# Designing a minibinder for the NrdR ATP-cone domain

A leucine juts from a helix of the target, with an arginine next to it and a glutamate one turn away, offering a greasy foothold between opposite charges. The target is the ATP-cone domain of the transcriptional repressor NrdR from Bifidobacterium animalis subsp. lactis.

Target sequence: LLVKKRSGNVEQFDRNKVIAGVRKACQGRPIHEDDLKRLGQQVEEDLRARGVAQVPSDEVGKAILRPLKDLDEVAYLRFASVYQNFEDLED

Starting binder, 90 residues: SSEEEDKEEKKKRLLDIIEIMIDVLENSGDENPHKKEKRKELKELAKELPKNPTMELLDRLFEAIDKIIESDPGFKEKFMEALDKVLKEQ

This is the structural model for those sequences.
Amino acid sequence: LLVKKRSGNVEQFDRNKVIAGVRKACQGRPIHEDDLKRLGQQVEEDLRARGVAQVPSDEVGKAILRPLKDLDEVAYLRFASVYQNFEDLED
Amino acid sequence: SSEEEDKEEKKKRLLDIIEIMIDVLENSGDENPHKKEKRKELKELAKELPKNPTMELLDRLFEAIDKIIESDPGFKEKFMEALDKVLKEQ
Repeated sequence: LLVKKRSGNVEQFDRNKVIAGVRKACQGRPIHEDDLKRLGQQVEEDLRARGVAQVPSDEVGKAILRPLKDLDEVAYLRFASVYQNFEDLED
Repeated sequence: SSEEEDKEEKKKRLLDIIEIMIDVLENSGDENPHKKEKRKELKELAKELPKNPTMELLDRLFEAIDKIIESDPGFKEKFMEALDKVLKEQ
């Protein structure tokens, strides 16, 4: 499964980048690493089930929204506010 | 260059989201000094965060969201509804 960035670059989908991106929105929330791992697995399963070889990076961010909303509504609001910029807020 | 165009698009998206927060806060109950203070903080973030999306400014945005949710009980649901509409269109 490949991810096409807005820059045009293509990279391999990495579940750990999803988890890392979501972790910032979860700071100070009662969310455990096991919850983040499950969320990363759910996102990967969602994307792979679409039956396509490549997804835009925006679709990866969108796929995070529902599982995150179900997990913690405050983390969801934080992430949804900035999710299209998470690629540039790397740490 | 395409890198500069990408930065401008990201600035616009952040600004749009903060403006949605301001609109929801304006419409989520009666005016009060707490709402005026929080609106001022969001307006300051709207000026600075899109220009320079640092972790410090992001922390301020998250803290502002937390404080608004705590003090304005209708904000969370209304902001979620507004975000859901915007996100469905993309």

Every structure and outcome here is computed, and none is measured.

That leucine is the target's Leu77, which the starting binder covers with Phe79, Met80 and Leu83. Binder helices 1, 3 and 4 form the interface. Each design is made from the incumbent, the best design so far, and compared with it. Residues are the binder's unless marked as the target's.

## F62E, M80I and L87I

Which way do these substitutions shift predicted affinity? Downward, and no reliable complex emerges. Phe62 lies against target Lys24 and Arg78, whose charges might suit glutamate but whose long carbon stems may prefer a ring. The helix 4 contacts of Met80 and Leu87 are altered too, so blame is shared.

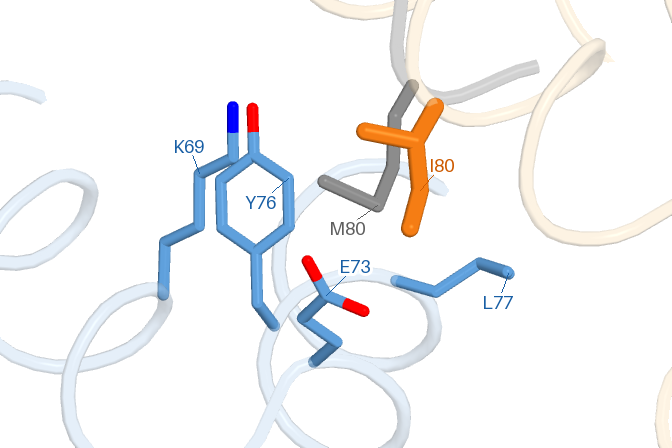
M80I beside target Lys69, Glu73, Tyr76 and Leu77, with the old side chain gray, the new one orange and the target blue. Throughout, dashed lines are the polar contacts of just the one model drawn; the description keeps to bonds found in a majority of the models.

## I17V, M55F and F62L

Is this trio expected to raise affinity? No, a large decrease is expected, with no dependable docking. Ile17 meets target Ser81, while Met55 and Phe62 share target Lys24. Trading the flat ring at 62 for leucine while enlarging 55 may spoil that fit.

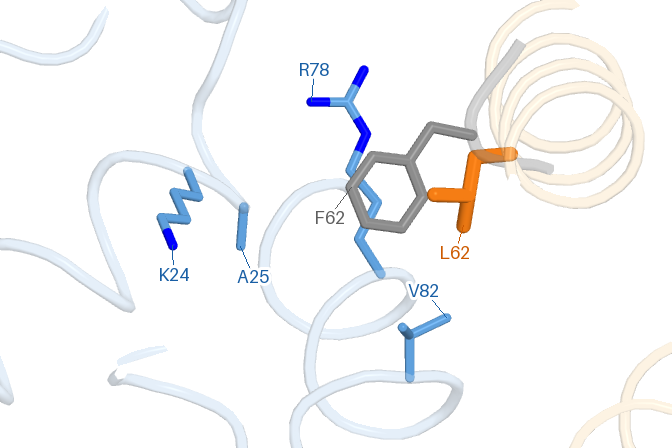
F62L near target Lys24, Ala25, Arg78 and Val82.

## D6I, E19N and L87I

Should these be avoided? No, predicted binding improves, and this becomes the incumbent. Ile6 grazes target Arg6 and Ser7, where Asp6 grazed only the arginine, and position 19 stays off the interface. Ile87 keeps target Leu65 but loses Tyr83, while Ile69 gains target Val74. That added nonpolar packing may help, though no single substitution can claim it.

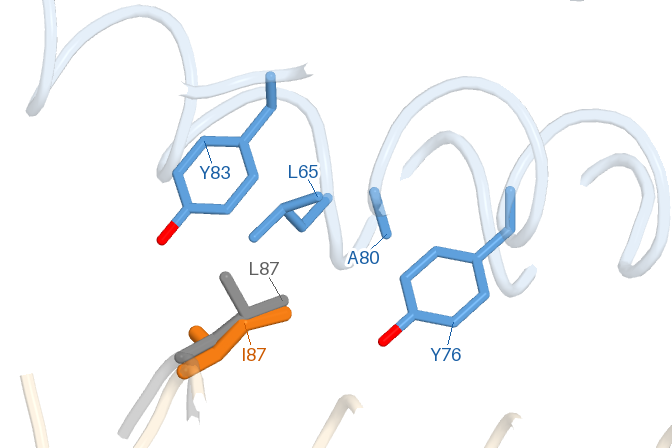
L87I among target Leu65, Tyr76, Ala80 and Tyr83.

## S1M, I65R and M80I

Where does affinity move with this set? It is predicted to fall sharply, and the binder finds no convincing placement. Ser1 has no lasting contact, and Met80 covers target Leu77. Ile65 brushes target Arg78 and Ser81, so arginine there could crowd the interface and meet a like charge.

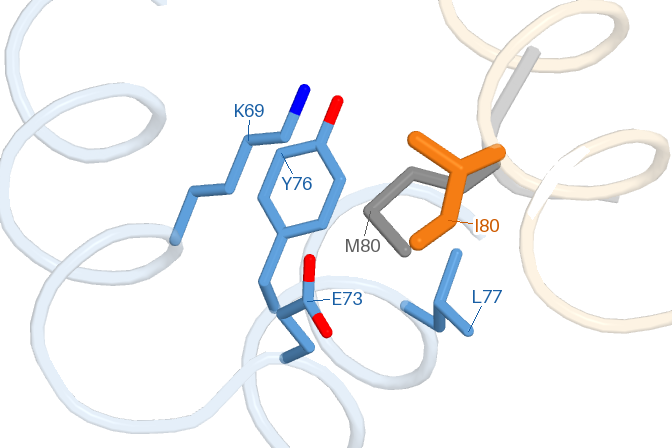
M80I facing target Lys69, Glu73, Tyr76 and Leu77.

## M55A, F62Y and K76F

Is an increase in affinity expected here? No, a steep decrease, with the complex left uncertain. Alanine shortens Met55's reach toward target Lys24, and phenylalanine cannot keep Lys76's salt bridge to target Glu73. Tyrosine adds a hydroxyl at 62, perhaps awkwardly near nonpolar target Ala25 and Val82.

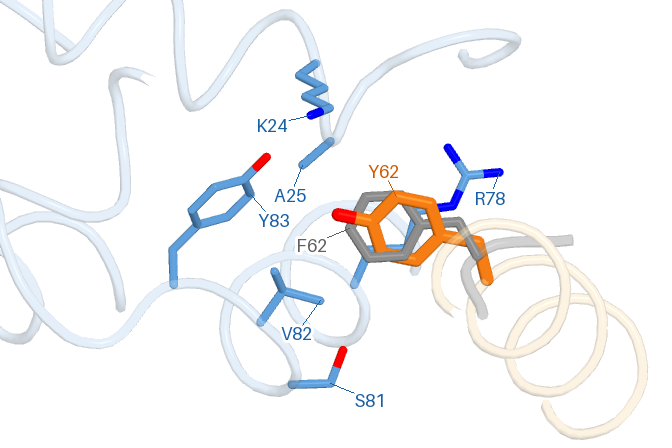
F62Y near target Lys24, Ala25, Arg78 and Val82.

## S1M, K10Q, R13F and M80I

Are these substitutions to be avoided? No, they boost modelled binding and are carried forward. Gln10 trades a salt bridge with target Asp88 for a hydrogen bond to the backbone of target Gln84 and contact with Asn85. Phe13 keeps target Gln84 and adds Tyr83, a plausible aromatic partner. Ile80 retains target Glu73 and Leu77 but gives up Lys69 and Tyr76, Ile65 gains target Leu77, and Met1 stays free.

S1M and M80I also accompanied I65R in the previous set but one, so suspicion for that loss shifts toward the arginine.

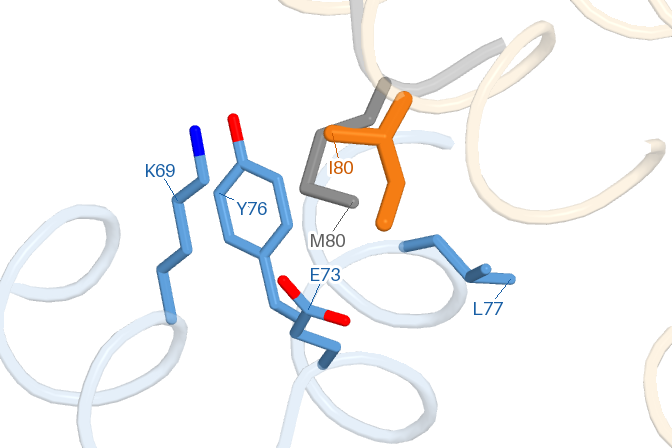
M80I alongside target Lys69, Glu73, Tyr76 and Leu77.

## E3L, Q10L, F62M and D66Y

In which direction do these push affinity? Far downward in the prediction, which yields no trustworthy complex. Glu3 has no stable partner, but leucine cannot make Gln10's hydrogen bond. Target Arg78 also stands to lose both Phe62's ring and its salt bridge with Asp66.

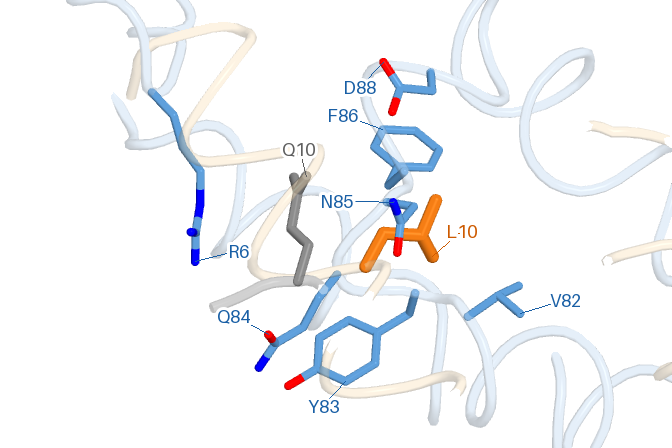
Q10L, laid onto the earlier design's pose, near target Gln84 and Asn85.

## V24I, H34L and I65R

Is this design expected to bind more tightly? No, much more weakly, with no settled binding mode. Val24 and His34 lie off the interface, whereas Ile65 rests on target Leu77. A charge on that nonpolar contact is the likeliest cause.

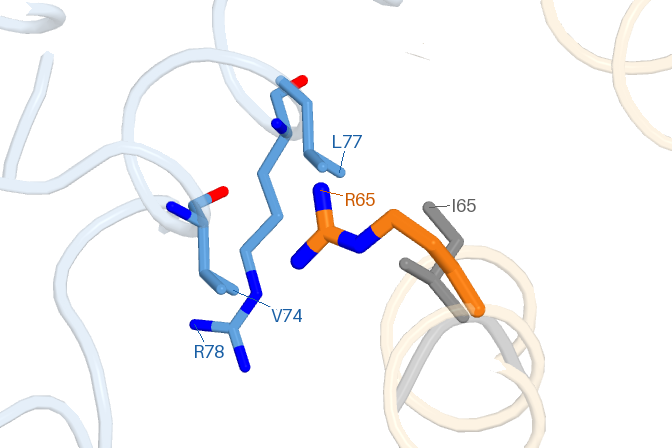
I65R, overlaid on the earlier design's pose, by target Val74, Leu77 and Arg78.

## D59S, I69Y and Q90F

Should this combination be avoided? Yes, predicted binding drops heavily, and the docking is unresolved. Serine forfeits Asp59's salt bridge to target Lys24, and phenylalanine cannot replace Gln90's side-chain hydrogen bonding at target Gln84. Tyrosine may also be too bulky where Ile69 skims target Val74 and Leu77.

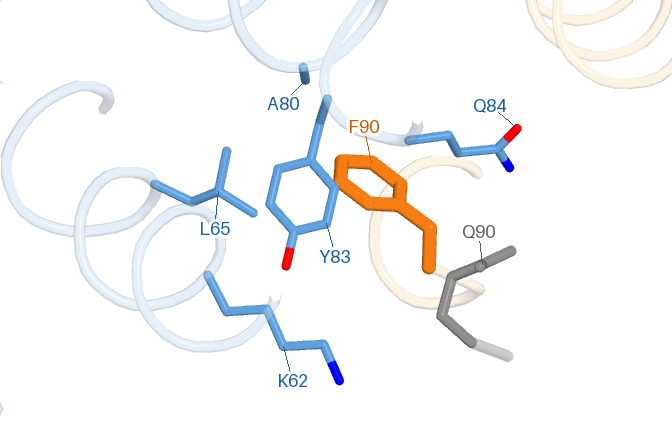
Q90F near target Lys62, Tyr83 and Gln84.

## S2T, I17V and E70L

Which way does affinity go with these? Upward, by prediction, making this the incumbent. The smaller Val17 meets target Ser81 just as Ile17 did, and positions 2 and 70 remain off the interface. Glu3 gains target Arg6, while Leu83 loses target Leu77. These contacts do not explain the gain, but they show that valine can fit at 17.

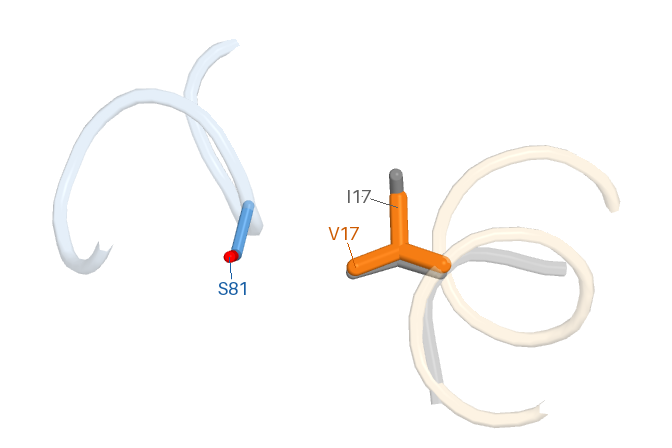
I17V opposite target Ser81.

## L25A, H34L and G74V

Are these expected to increase affinity? No, a large decrease is expected. None of these positions holds a target contact before or after. Elsewhere Met55 gains target Lys24, but Glu3, Gln10 and Phe62 lose packing against target Arg6, Gln84 and Ala25, respectively. Shrinking a helix 1 leucine or replacing a flexible loop glycine may disturb the binder's own shape.

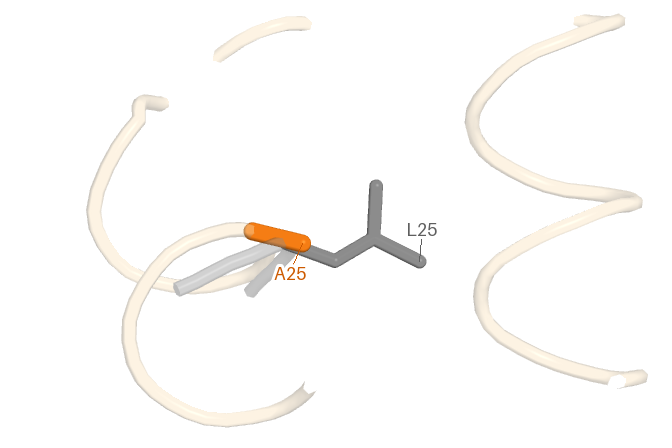
L25A, with no target residue close enough to draw.

## E63N, I65R and I68L

Is this set best avoided? Yes, computed binding falls steeply and no firm complex forms. Glu63 and Ile68 have no lasting target partners, which again points to replacing Ile65's nonpolar contact with a cation near target Leu77 and Arg78.

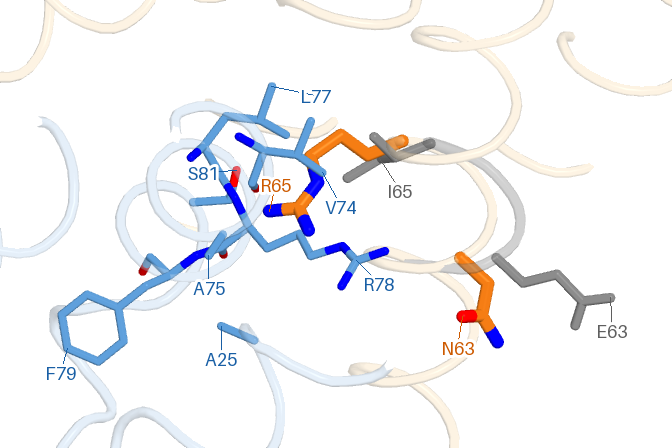
I65R and E63N, placed on the earlier design's pose, near target Val74, Leu77 and Arg78.

## R39G, M55K and I65R

How does predicted affinity shift? Strongly downward, without a credible pose. Met55 now lies on target Leu89 and Ile65 on target Leu77, so both nonpolar contacts receive a charge. Arg39 is off the interface, but glycine could loosen helix 2.

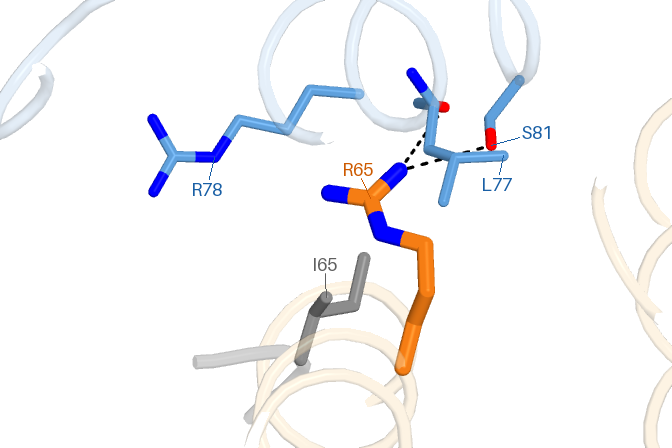
I65R next to target Leu77, Arg78 and Ser81.

## F13Y, H34L, M55K and I87L

Is higher affinity expected from these? No, a large drop is expected. Tyr13 keeps Phe13's partners, adding target Ser81 and a hydrogen bond to the backbone of target Ala80. Leu87 matches Ile87's contacts, position 34 stays free, and helix 1 rearranges its contacts around target Arg6 and Ser7.

However, Lys55 leaves target Leu89 and only brushes Asp88, while Ile65 and Ile69 lose target Leu77 and Val74. The lost nonpolar packing on helix 3 may outweigh the new bond.

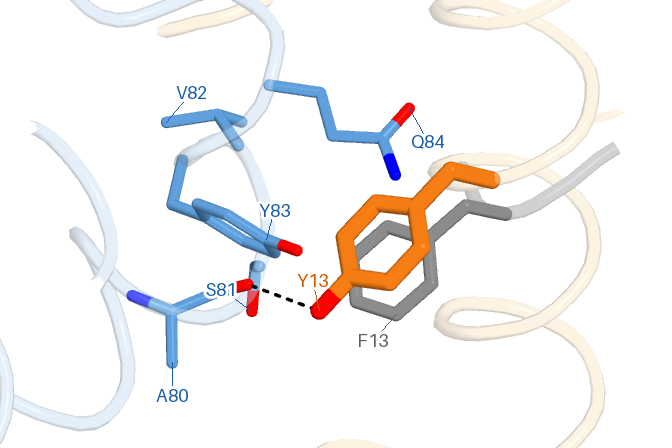
F13Y near target Ala80, Ser81, Tyr83 and Gln84.

## D59Q, I69Y, L83M and I87N

Should these four be avoided? Yes, modelled binding is far weaker and the placement doubtful. Glutamine lacks Asp59's charge for target Lys24, and tyrosine may crowd target Val74. Methionine reshapes Leu83's contact with target Ala80 and Ser81, while asparagine brings a polar group to Ile87's spot on target Leu65 and Tyr83.

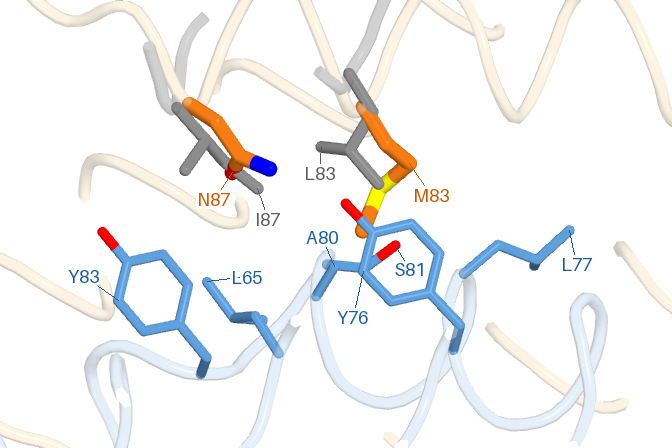
I87N and L83M, set onto the earlier design's pose, near target Leu65, Ala80, Ser81 and Tyr83.

## F13L, F62W and F79Q

Does predicted affinity rise or fall? It falls a long way, and no clear complex results. Leucine removes Phe13's ring from target Tyr83, and glutamine removes Phe79's from target Leu77. Tryptophan may overfill position 62, where smaller and more polar replacements have also appeared only in weaker designs.

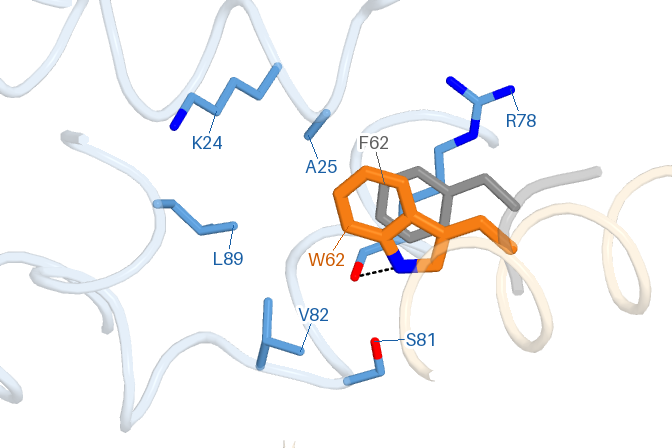
F62W among target Lys24, Ala25, Arg78 and Val82.

## L14S, F79Y and Q90L

Is a gain in affinity expected? No, a major loss, with no reliable docking. Serine probably cannot cover target Val82 as Leu14 does, and tyrosine brings a hydroxyl near target Leu77. Leucine also lacks the amide Gln90 offers to target Gln84.

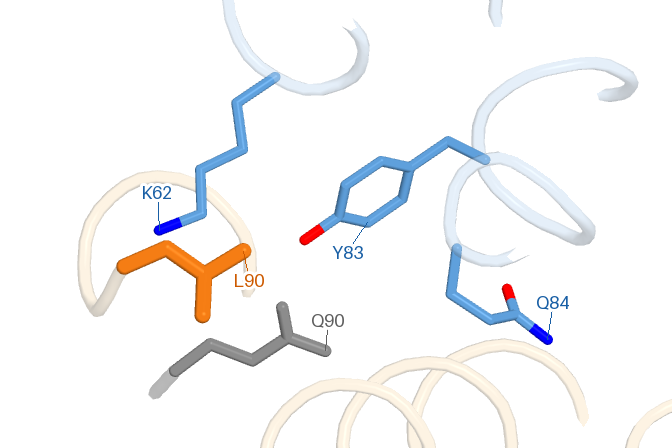
Q90L beside target Lys62, Tyr83 and Gln84.

## L14M, K76H and Q90F

Should this trio be avoided? Yes, predicted binding drops sharply and the complex is uncertain. Methionine stays nonpolar but may fit target Val82 less well than Leu14. Histidine, shorter and mostly neutral, is a poor stand-in for Lys76 at target Glu73, and position 90 again loses its amide.

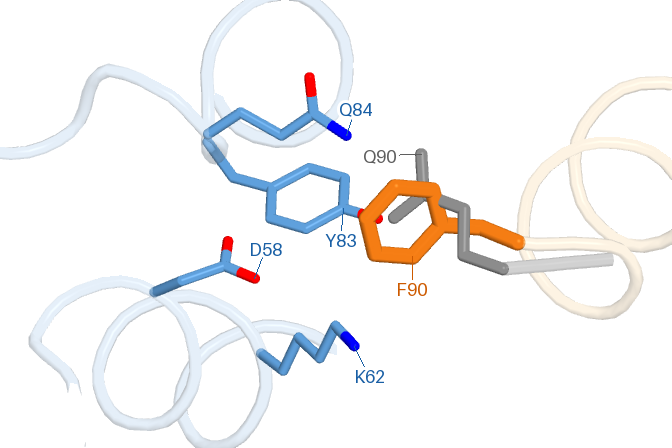
Q90F close to target Lys62, Tyr83 and Gln84.

## Q10Y, K76L, D84E and K88A

Which way do these move affinity? Steeply downward, according to the prediction. Tyr10 keeps target Asn85 but loses the hydrogen bond to Gln84, and Leu76 keeps target Leu77 but loses the salt bridge to Glu73. Glu84 preserves Asp84's bonds to target Lys69 and Tyr76, and position 88 stays free. Other packing shifts both ways, but the lost polar links are plausible causes.

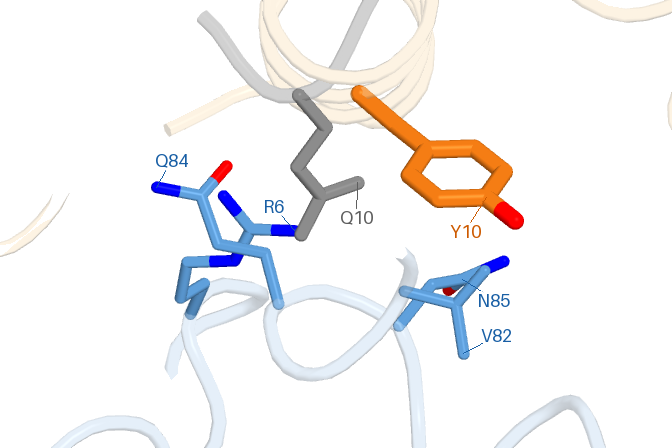
Q10Y near target Arg6, Gln84 and Asn85.

## What the target wants

The best design is the incumbent reached with S2T, I17V and E70L, which also carries D6I, E19N, L87I, S1M, K10Q, R13F and M80I. Its modelled interface is confident, and its predicted binding is far better than the starting binder's.

Final sequence: MTEEEIKEEQKKFLLDVINIMIDVLENSGDENPHKKEKRKELKELAKELPKNPTMELLDRLFEAIDKIILSDPGFKEKFIEALDKVIKEQ

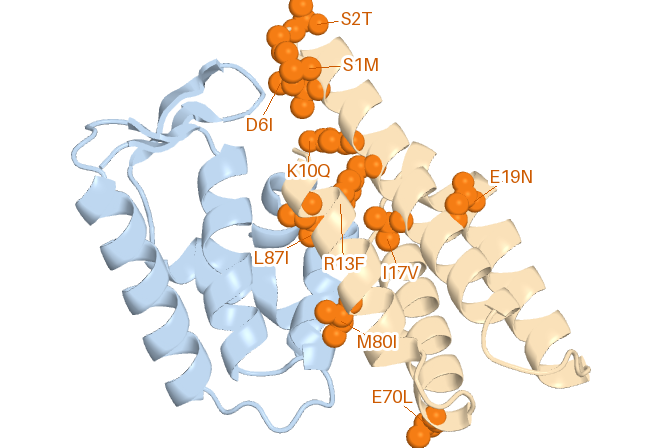
The whole final complex, with the target pale blue, the binder pale orange and side chains that differ from the start as orange spheres.

Because substitutions always come in groups, each positional preference is an inference. The predictions favor a nonpolar center, with Ile65, Phe79 and Ile80 around target Leu77, Ile69 on target Val74, Leu14 and Leu58 on target Val82, and Ile87 on target Leu65. They also favor phenylalanine at 62 against target Lys24, Ala25 and Arg78, and at 13 against target Tyr83.

Around that center, they favor matched charges: Asp59, Asp66, Lys76 and Asp84 pair with target Lys24, Arg78, Glu73 and Lys69, respectively. Gln10 and Gln90 supply hydrogen bonds to target Gln84.

The predictions argue against arginine at 65, replacing Phe62 or Met55, tyrosine at 69, and giving up those salt bridges and amides. Even positions away from the target call for care, since changing only those can cost much of the predicted affinity.